A nanobody against yeast COP9 signalosome subunit 9

The target is subunit 9 of the Saccharomyces COP9 signalosome, or possibly one domain of it, and the binder is a nanobody of 124 residues.

Target sequence: MVMREETIKSLEDPYKYHYKEEWLNTKDPDEQQLFEIFAFGNIKDLPENIILTSLMRSKLEKLTLVTLSEIYNELSYELIKEECQIEDDGIIESHLIQLQNIFKAEMDSVSKSMKFSRRFDCRDVYCHEKELTIIKNPRVTKEYLVQNLRSWETKLKQNILE

Starting nanobody: ELQLVESGGGLVQAGGSLTVSCAASGRTISTYTMGWSRQAPGKERELVAGILSDGKTAYADSVKGRFTISRDNAKNTLYLQMNSLKPEDTAMYYCAAYTSGYVSVIFLRDFDYWGQGTQVTVSG

Modelled complex:
Amino acid sequence: MVMREETIKSLEDPYKYHYKEEWLNTKDPDEQQLFEIFAFGNIKDLPENIILTSLMRSKLEKLTLVTLSEIYNELSYELIKEECQIEDDGIIESHLIQLQNIFKAEMDSVSKSMKFSRRFDCRDVYCHEKELTIIKNPRVTKEYLVQNLRSWETKLKQNILE
Amino acid sequence: ELQLVESGGGLVQAGGSLTVSCAASGRTISTYTMGWSRQAPGKERELVAGILSDGKTAYADSVKGRFTISRDNAKNTLYLQMNSLKPEDTAMYYCAAYTSGYVSVIFLRDFDYWGQGTQVTVSG
């Protein structure tokens, strides 16, 4: 079974961060697994029967970092290393530079942390369009976003009532 | 027909190093995607490392930075250099190959040719 060159180019594309349409449209089971991971998954969702070359792996590390930016207001380098399974601070900083089209972050190399100041884009949101086959616990889902919006609504109501 | 024979397994202390080899015969390996997988007792076989025909490499996270896959086309042999070995690395190690076009990802089920395996045991 041979994966199409177009699929590989898409998964390696440094400017592409959305894979839900490909995930919905592909008929190839191997492509479907990869598009699922690249749409909704992170490094830790990669199963043991699949390994990626360095370029495609680097892309999934960046996708993982985007997910973390959607969950946390501030990230330590230690958390990034654990979630992305990378060992070098320089790789983290290189990824942040390459992600400037997705978000703006202020790095602090002394404290080994970063804070996010702006968001320009985000990852695909899993909305139960079809069953996931690889990812067991997707992190940024429709339910997660609805709960965040309800939490924000509650804060506004409290401020208005006061 | 491509035939693969592993060798170089053995007993090694934790923190030690070992190189396993895979001698290929019947066909040249230079156009194959090749890899190493391993299977520990009671566990499913897992991918460890792979090397594409163009020389690009891929590694499982559990071995990245410790293991190095390489290929000697002149000797028609695939190698896995294993450093900083841990008891968790104990497994039967299998050499594998398939003929495919360009790929940047390796799936365990894509392998068409398999060796018999060589046992690596890490004590300690």

The site centres on a short target strand, I50 to L52, with its flanking loops and nearby helices. The nanobody meets it with CDR3, CDR2 and part of the framework. Numbering is sequential along each chain, not by an antibody scheme.

All structures, and every verdict on whether a mutation strengthens, weakens or preserves binding, are computed rather than measured. Each candidate is made from the best design so far, called the template, and compared with it.

The binder bearing G50I in CDR2 is predicted to underperform the template by far. Glycine only grazes target I51, and with isoleucine the complex cannot be modelled reliably. There may be no room here for a branched side chain.

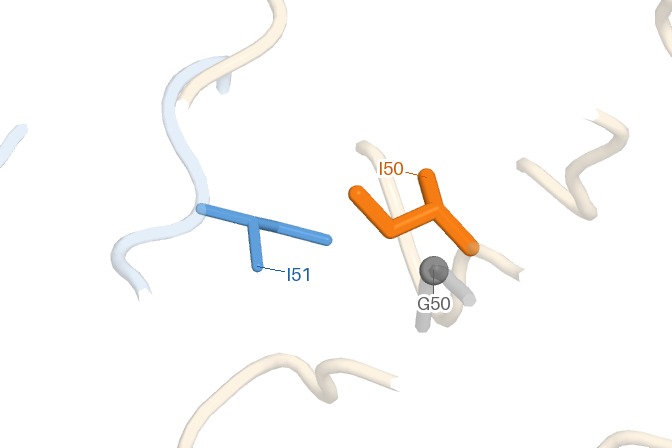
G50I beside target I51, with the old residue in gray, the new in orange and target residues in blue. Each close-up shows one of several predicted models, with close polar atoms joined by dashes; the text counts only contacts that most of the models share.

As for Y102G/V103S in CDR3, the binder ends up with better predicted binding, and this candidate becomes the template. Both original residues brush target I8. Serine still does, glycine has no lasting contact, and binder S104 now rests against target T53. Shedding poorly used bulk may help, but neither mutation can be credited alone.

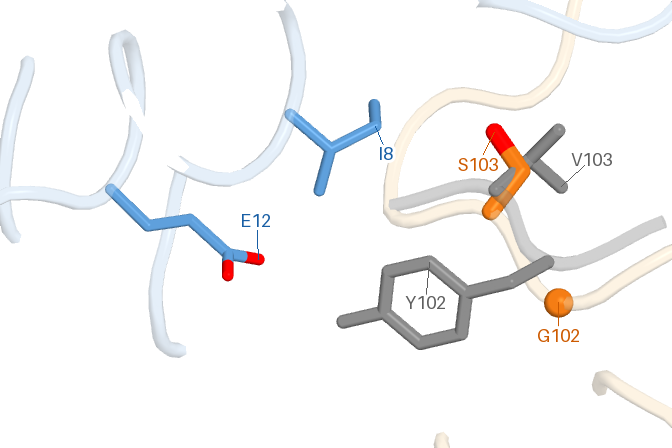
Y102G/V103S near target I8 and E12.

For predicted binding, T57I/R109L is highly detrimental. Binder T57 lightly touches target T53 and S54, while binder R109 forms a salt bridge with target D30. The candidate has no dependable placement. Losing the charge pair is a plausible cause, though the CDR2 mutation may contribute.

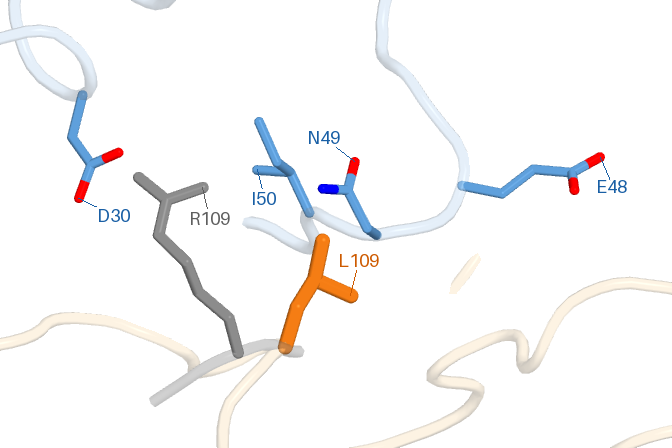
R109L laid onto the template's pose, with target D30, E48, N49 and I50.

With K56Q/A58Q installed in CDR2, the binder is expected to prove far inferior. Position 56 loses its faint contact with target T53. Alanine at 58 nestles against target I51, L52 and T53, whereas glutamine keeps only I51. Binder S104 also loses its hydrogen bonds to target E12 and T53, suggesting that the pair disturbs the seating of CDR3.

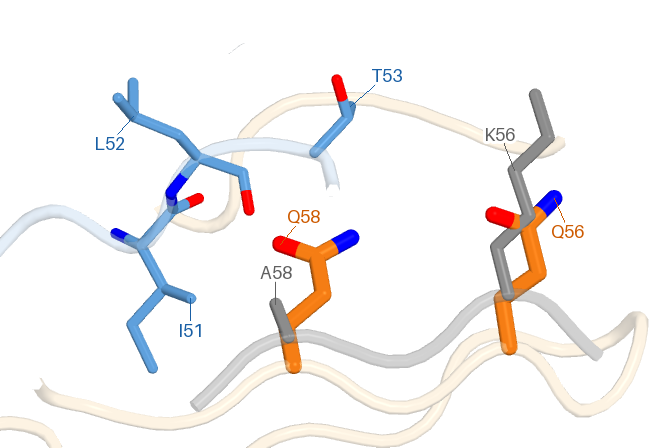
K56Q/A58Q beside target I51, L52 and T53.

The binder bearing F107Y in CDR3 is predicted to perform like the template, which is retained. Phenylalanine lies against target M3, D30, L34 and I50, and tyrosine keeps all but L34. A backbone hydrogen bond from binder L47 to target E48 disappears, but so does the close approach of like charges between binder D110 and target D30. These effects may offset each other.

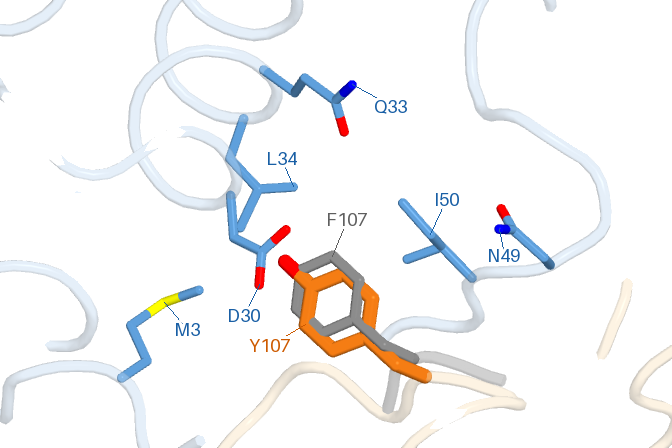
F107Y among target M3, D30, L34 and I50.

As for S104N in CDR3, modelled binding ends up about as before, and serine stays. Asparagine preserves the hydrogen bonds to target E12 and T53. It adds packing against target I8 and M56, without evident benefit.

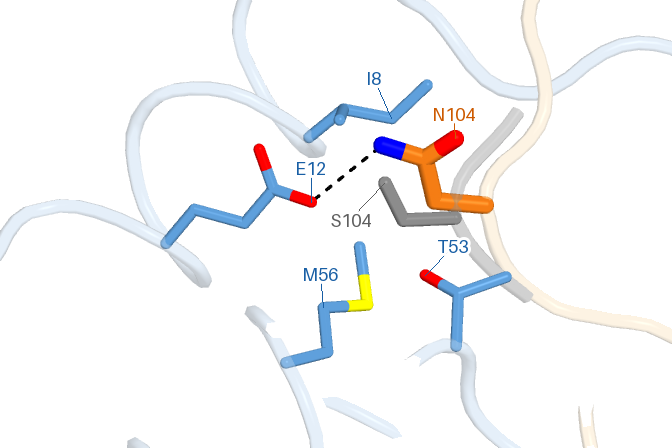
S104N with target I8, E12, T53 and M56.

As far as computed binding goes, S104G is beneficial, and it enters the template. Glycine keeps the backbone hydrogen bonds to target T53 but gives up the packing there and the bond to target E12, while binder V105 loses contact with target M56. These losses do not explain the gain. Glycine may let the backbone pair with less strain.

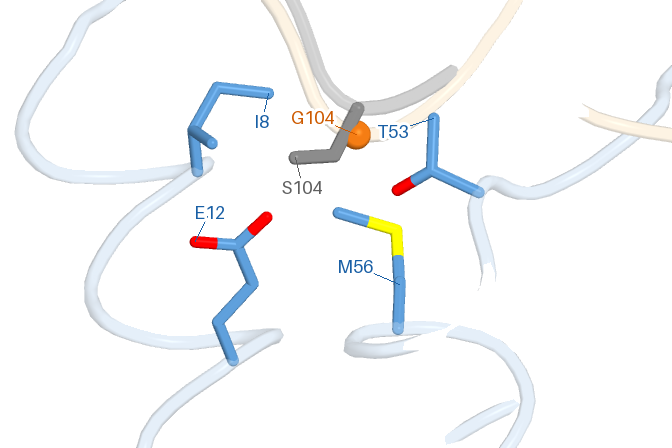
S104G with target I8, E12, T53 and M56.

With I106E installed in CDR3, the binder is expected to prove much inferior. Isoleucine both packs against target I51 and pairs with its backbone. Glutamate holds no persistent contact, and the nanobody docks differently, probably because a carboxylate suits this hydrophobic surface poorly.

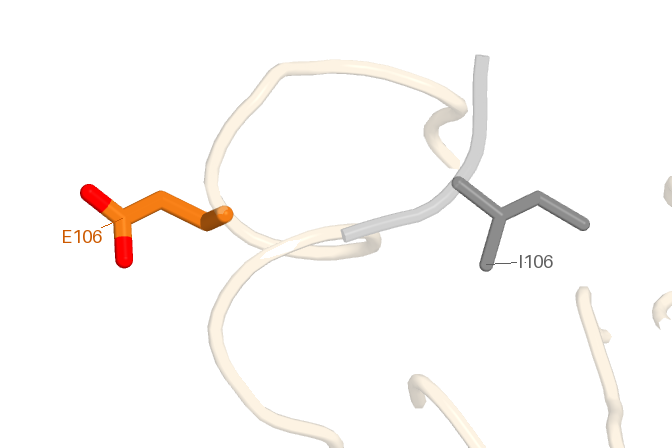
I106E with the old binder laid onto the new pose and no target residue near enough to draw.

The binder bearing S103I falls far below the template in predicted binding. Serine only skims target I8 and T53, whereas isoleucine presses against I8. The added contact does not account for the loss, which may instead reflect the shape of CDR3.

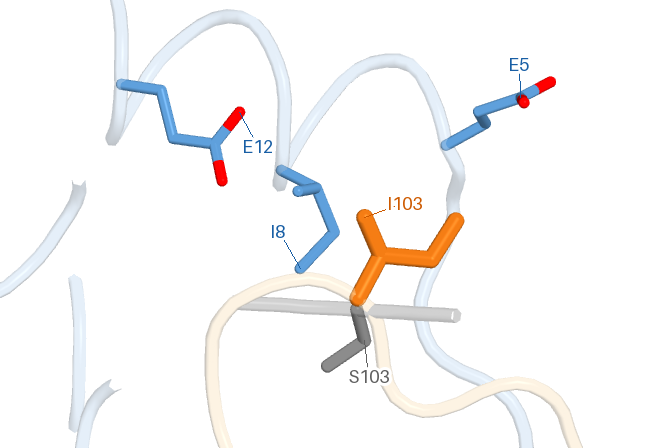
S103I near target E5, I8 and E12.

As for S103V/F107L, predicted binding ends up far worse. The candidate restores the starting valine near target I8 and removes the ring lying against target M3, D30, L34 and I50. No trustworthy pose emerges, and the effects of the two mutations cannot be separated.

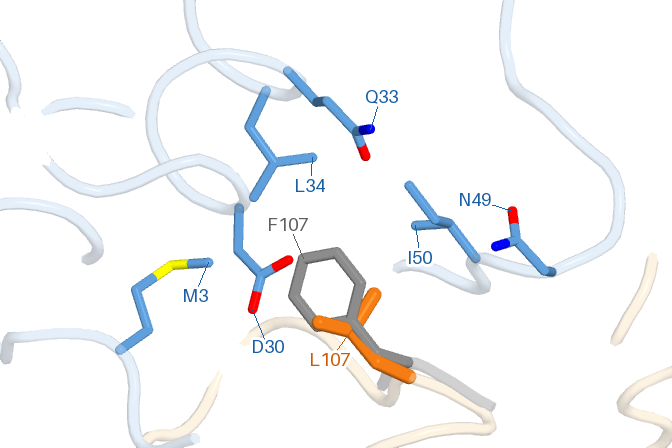
F107L among target M3, D30, L34 and I50.

For modelled binding, S103P is strongly detrimental. Like isoleucine, proline turns serine's glancing contact with target I8 into packing. Both remove a hydroxyl and restrict the backbone, so the loop may need a small, polar, adaptable residue here.

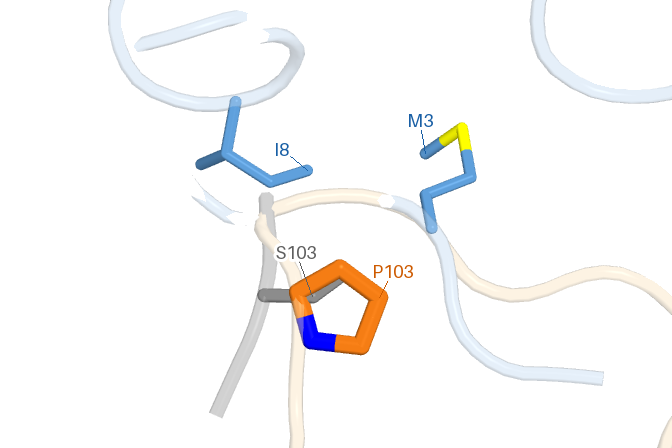
S103P near target M3 and I8.

With F107T installed, the nanobody is predicted to be a far poorer binder. It can no longer be placed with confidence. Threonine is presumably too short and polar to span target M3, L34 and I50 as the aromatic ring does.

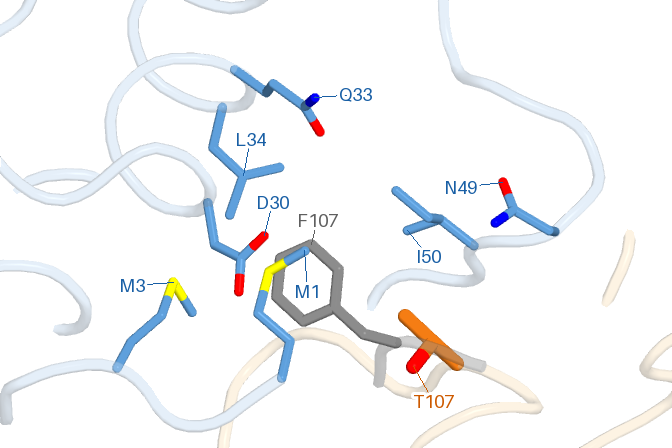
F107T among target M3, D30, L34 and I50.

The binder bearing S100R in CDR3 is computed to underperform the template. Serine has no stable partner on the target, while arginine reaches target V2. That contact gives the charge no complement, although the cause of the decline is unclear.

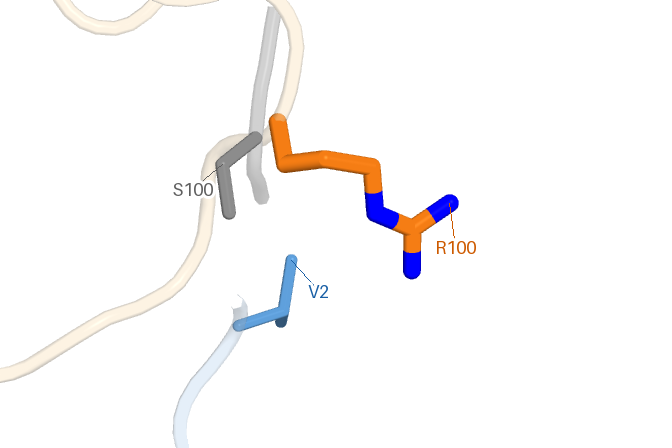
S100R beside target V2.

As for V105D in CDR3, the nanobody ends up binding worse in the model. Valine sits against target M3, L34 and L52, all hydrophobic. Aspartate maintains none of these contacts and the pose changes, consistent with the cost of burying a charge.

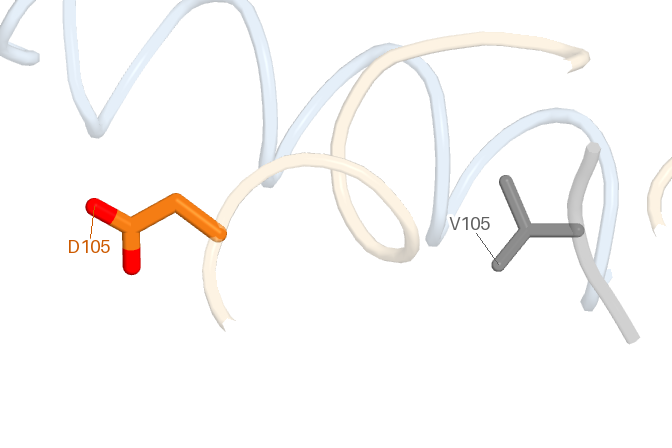
V105D with the old binder laid onto the new pose and no target residue within drawing range.

As far as predicted binding goes, L108S in CDR3 is severely detrimental. Serine retains leucine's backbone hydrogen bond and packing with target N49, but binder L47 loses its packing against target N49 and I50. Leucine at 108 may therefore brace the framework's part of the interface.

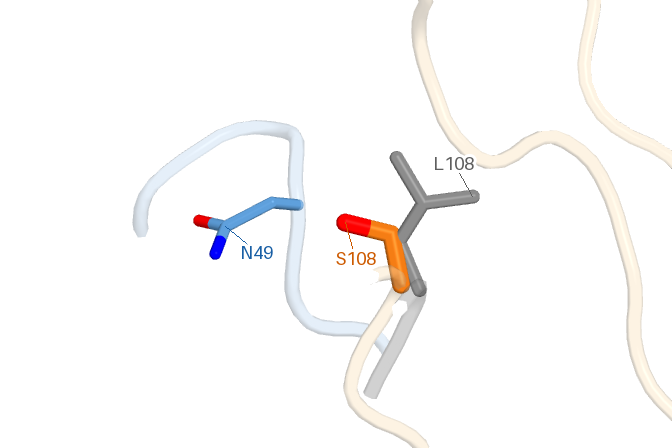
L108S beside target N49.

With G104I installed, the binder is expected to prove far weaker. Glycine's backbone bonds to target T53, whereas the candidate finds no convincing pose. Since asparagine does about as well as serine here, branching or hydrophobicity seems a likelier obstacle than size alone.

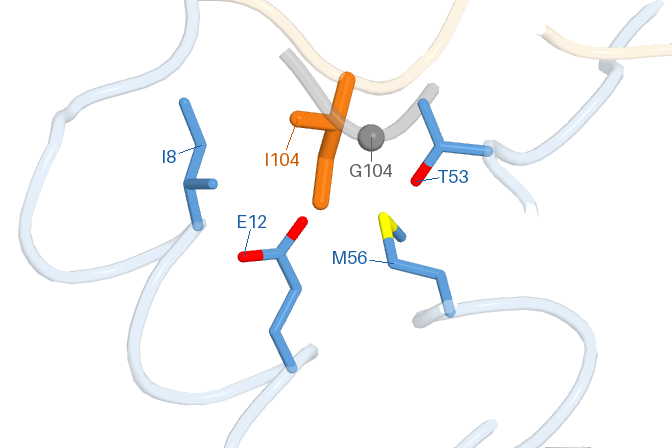
G104I with target I8, E12, T53 and M56.

The binder bearing I106W is predicted to trail the template by a wide margin. Isoleucine's packing and backbone pairing with target I51 give way to an uncertain placement. Tryptophan is hydrophobic too, but may be too bulky to let the backbones meet.

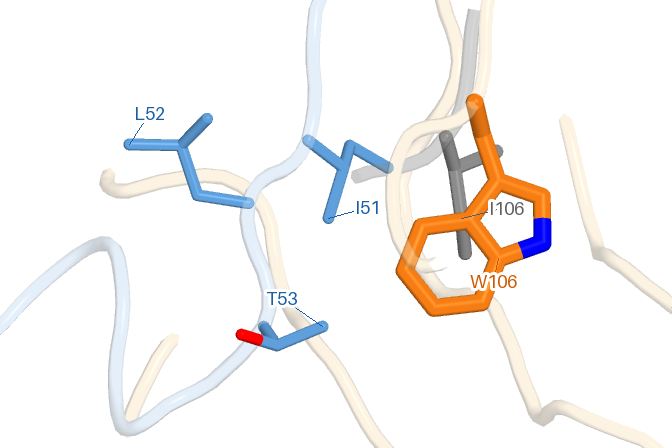
I106W beside target I51, L52 and T53.

As for G102P, predicted binding ends up better, and the mutation is kept. Glycine has no regular target contact, and proline merely brushes target I8. So light a touch explains little, but proline may help hold CDR3 in its bound shape.

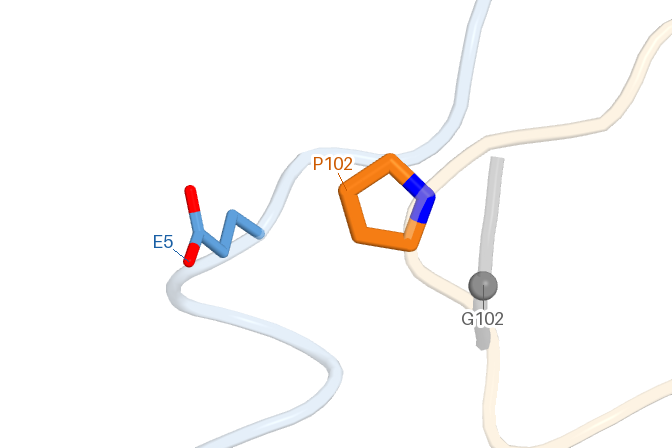
G102P near target E5.

The best design overall carries Y102P/V103S/S104G relative to the start. It is predicted to bind far better than the starting nanobody, and its interface is modelled with confidence.

Its sequence is: ELQLVESGGGLVQAGGSLTVSCAASGRTISTYTMGWSRQAPGKERELVAGILSDGKTAYADSVKGRFTISRDNAKNTLYLQMNSLKPEDTAMYYCAAYTSGPSGVIFLRDFDYWGQGTQVTVSG

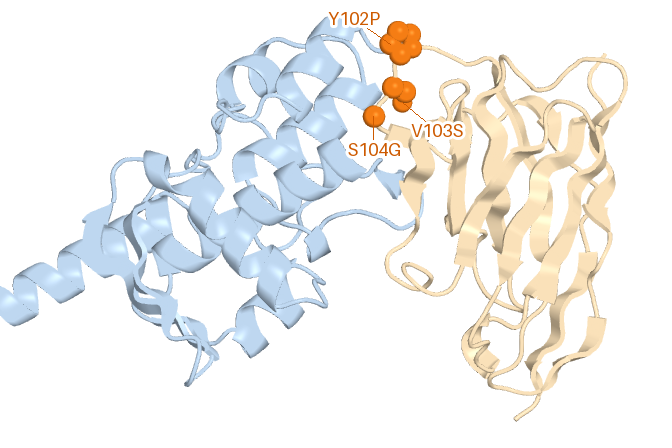
The whole final complex, with the target pale blue, the binder pale orange and side chains that differ from the start as orange spheres.

The predictions favor a binder whose CDR3 runs along the target strand, with positions 104, 106 and 108 pairing backbone to backbone with target T53, I51 and N49. Hydrophobic side chains support this pairing: valine at 105 against target L34 and L52, isoleucine at 106, an aromatic ring at 107 and leucine at 108. The preceding stretch does best with proline at 102, serine at 103 and glycine at 104, apparently more for conformation than for side-chain contact.

Around this core, the favored design keeps G50 and A58 small and holds framework L47 against the target strand. Binder R109, D61 and K64 form salt bridges with target D30, R57 and E61, respectively, although none is tested alone. The predictions disfavor negative charge at binder positions 105 and 106, a very large ring at 106, small polar residues at 107 and 108, arginine at 100, proline at 103, and isoleucine at 50, 103 or 104.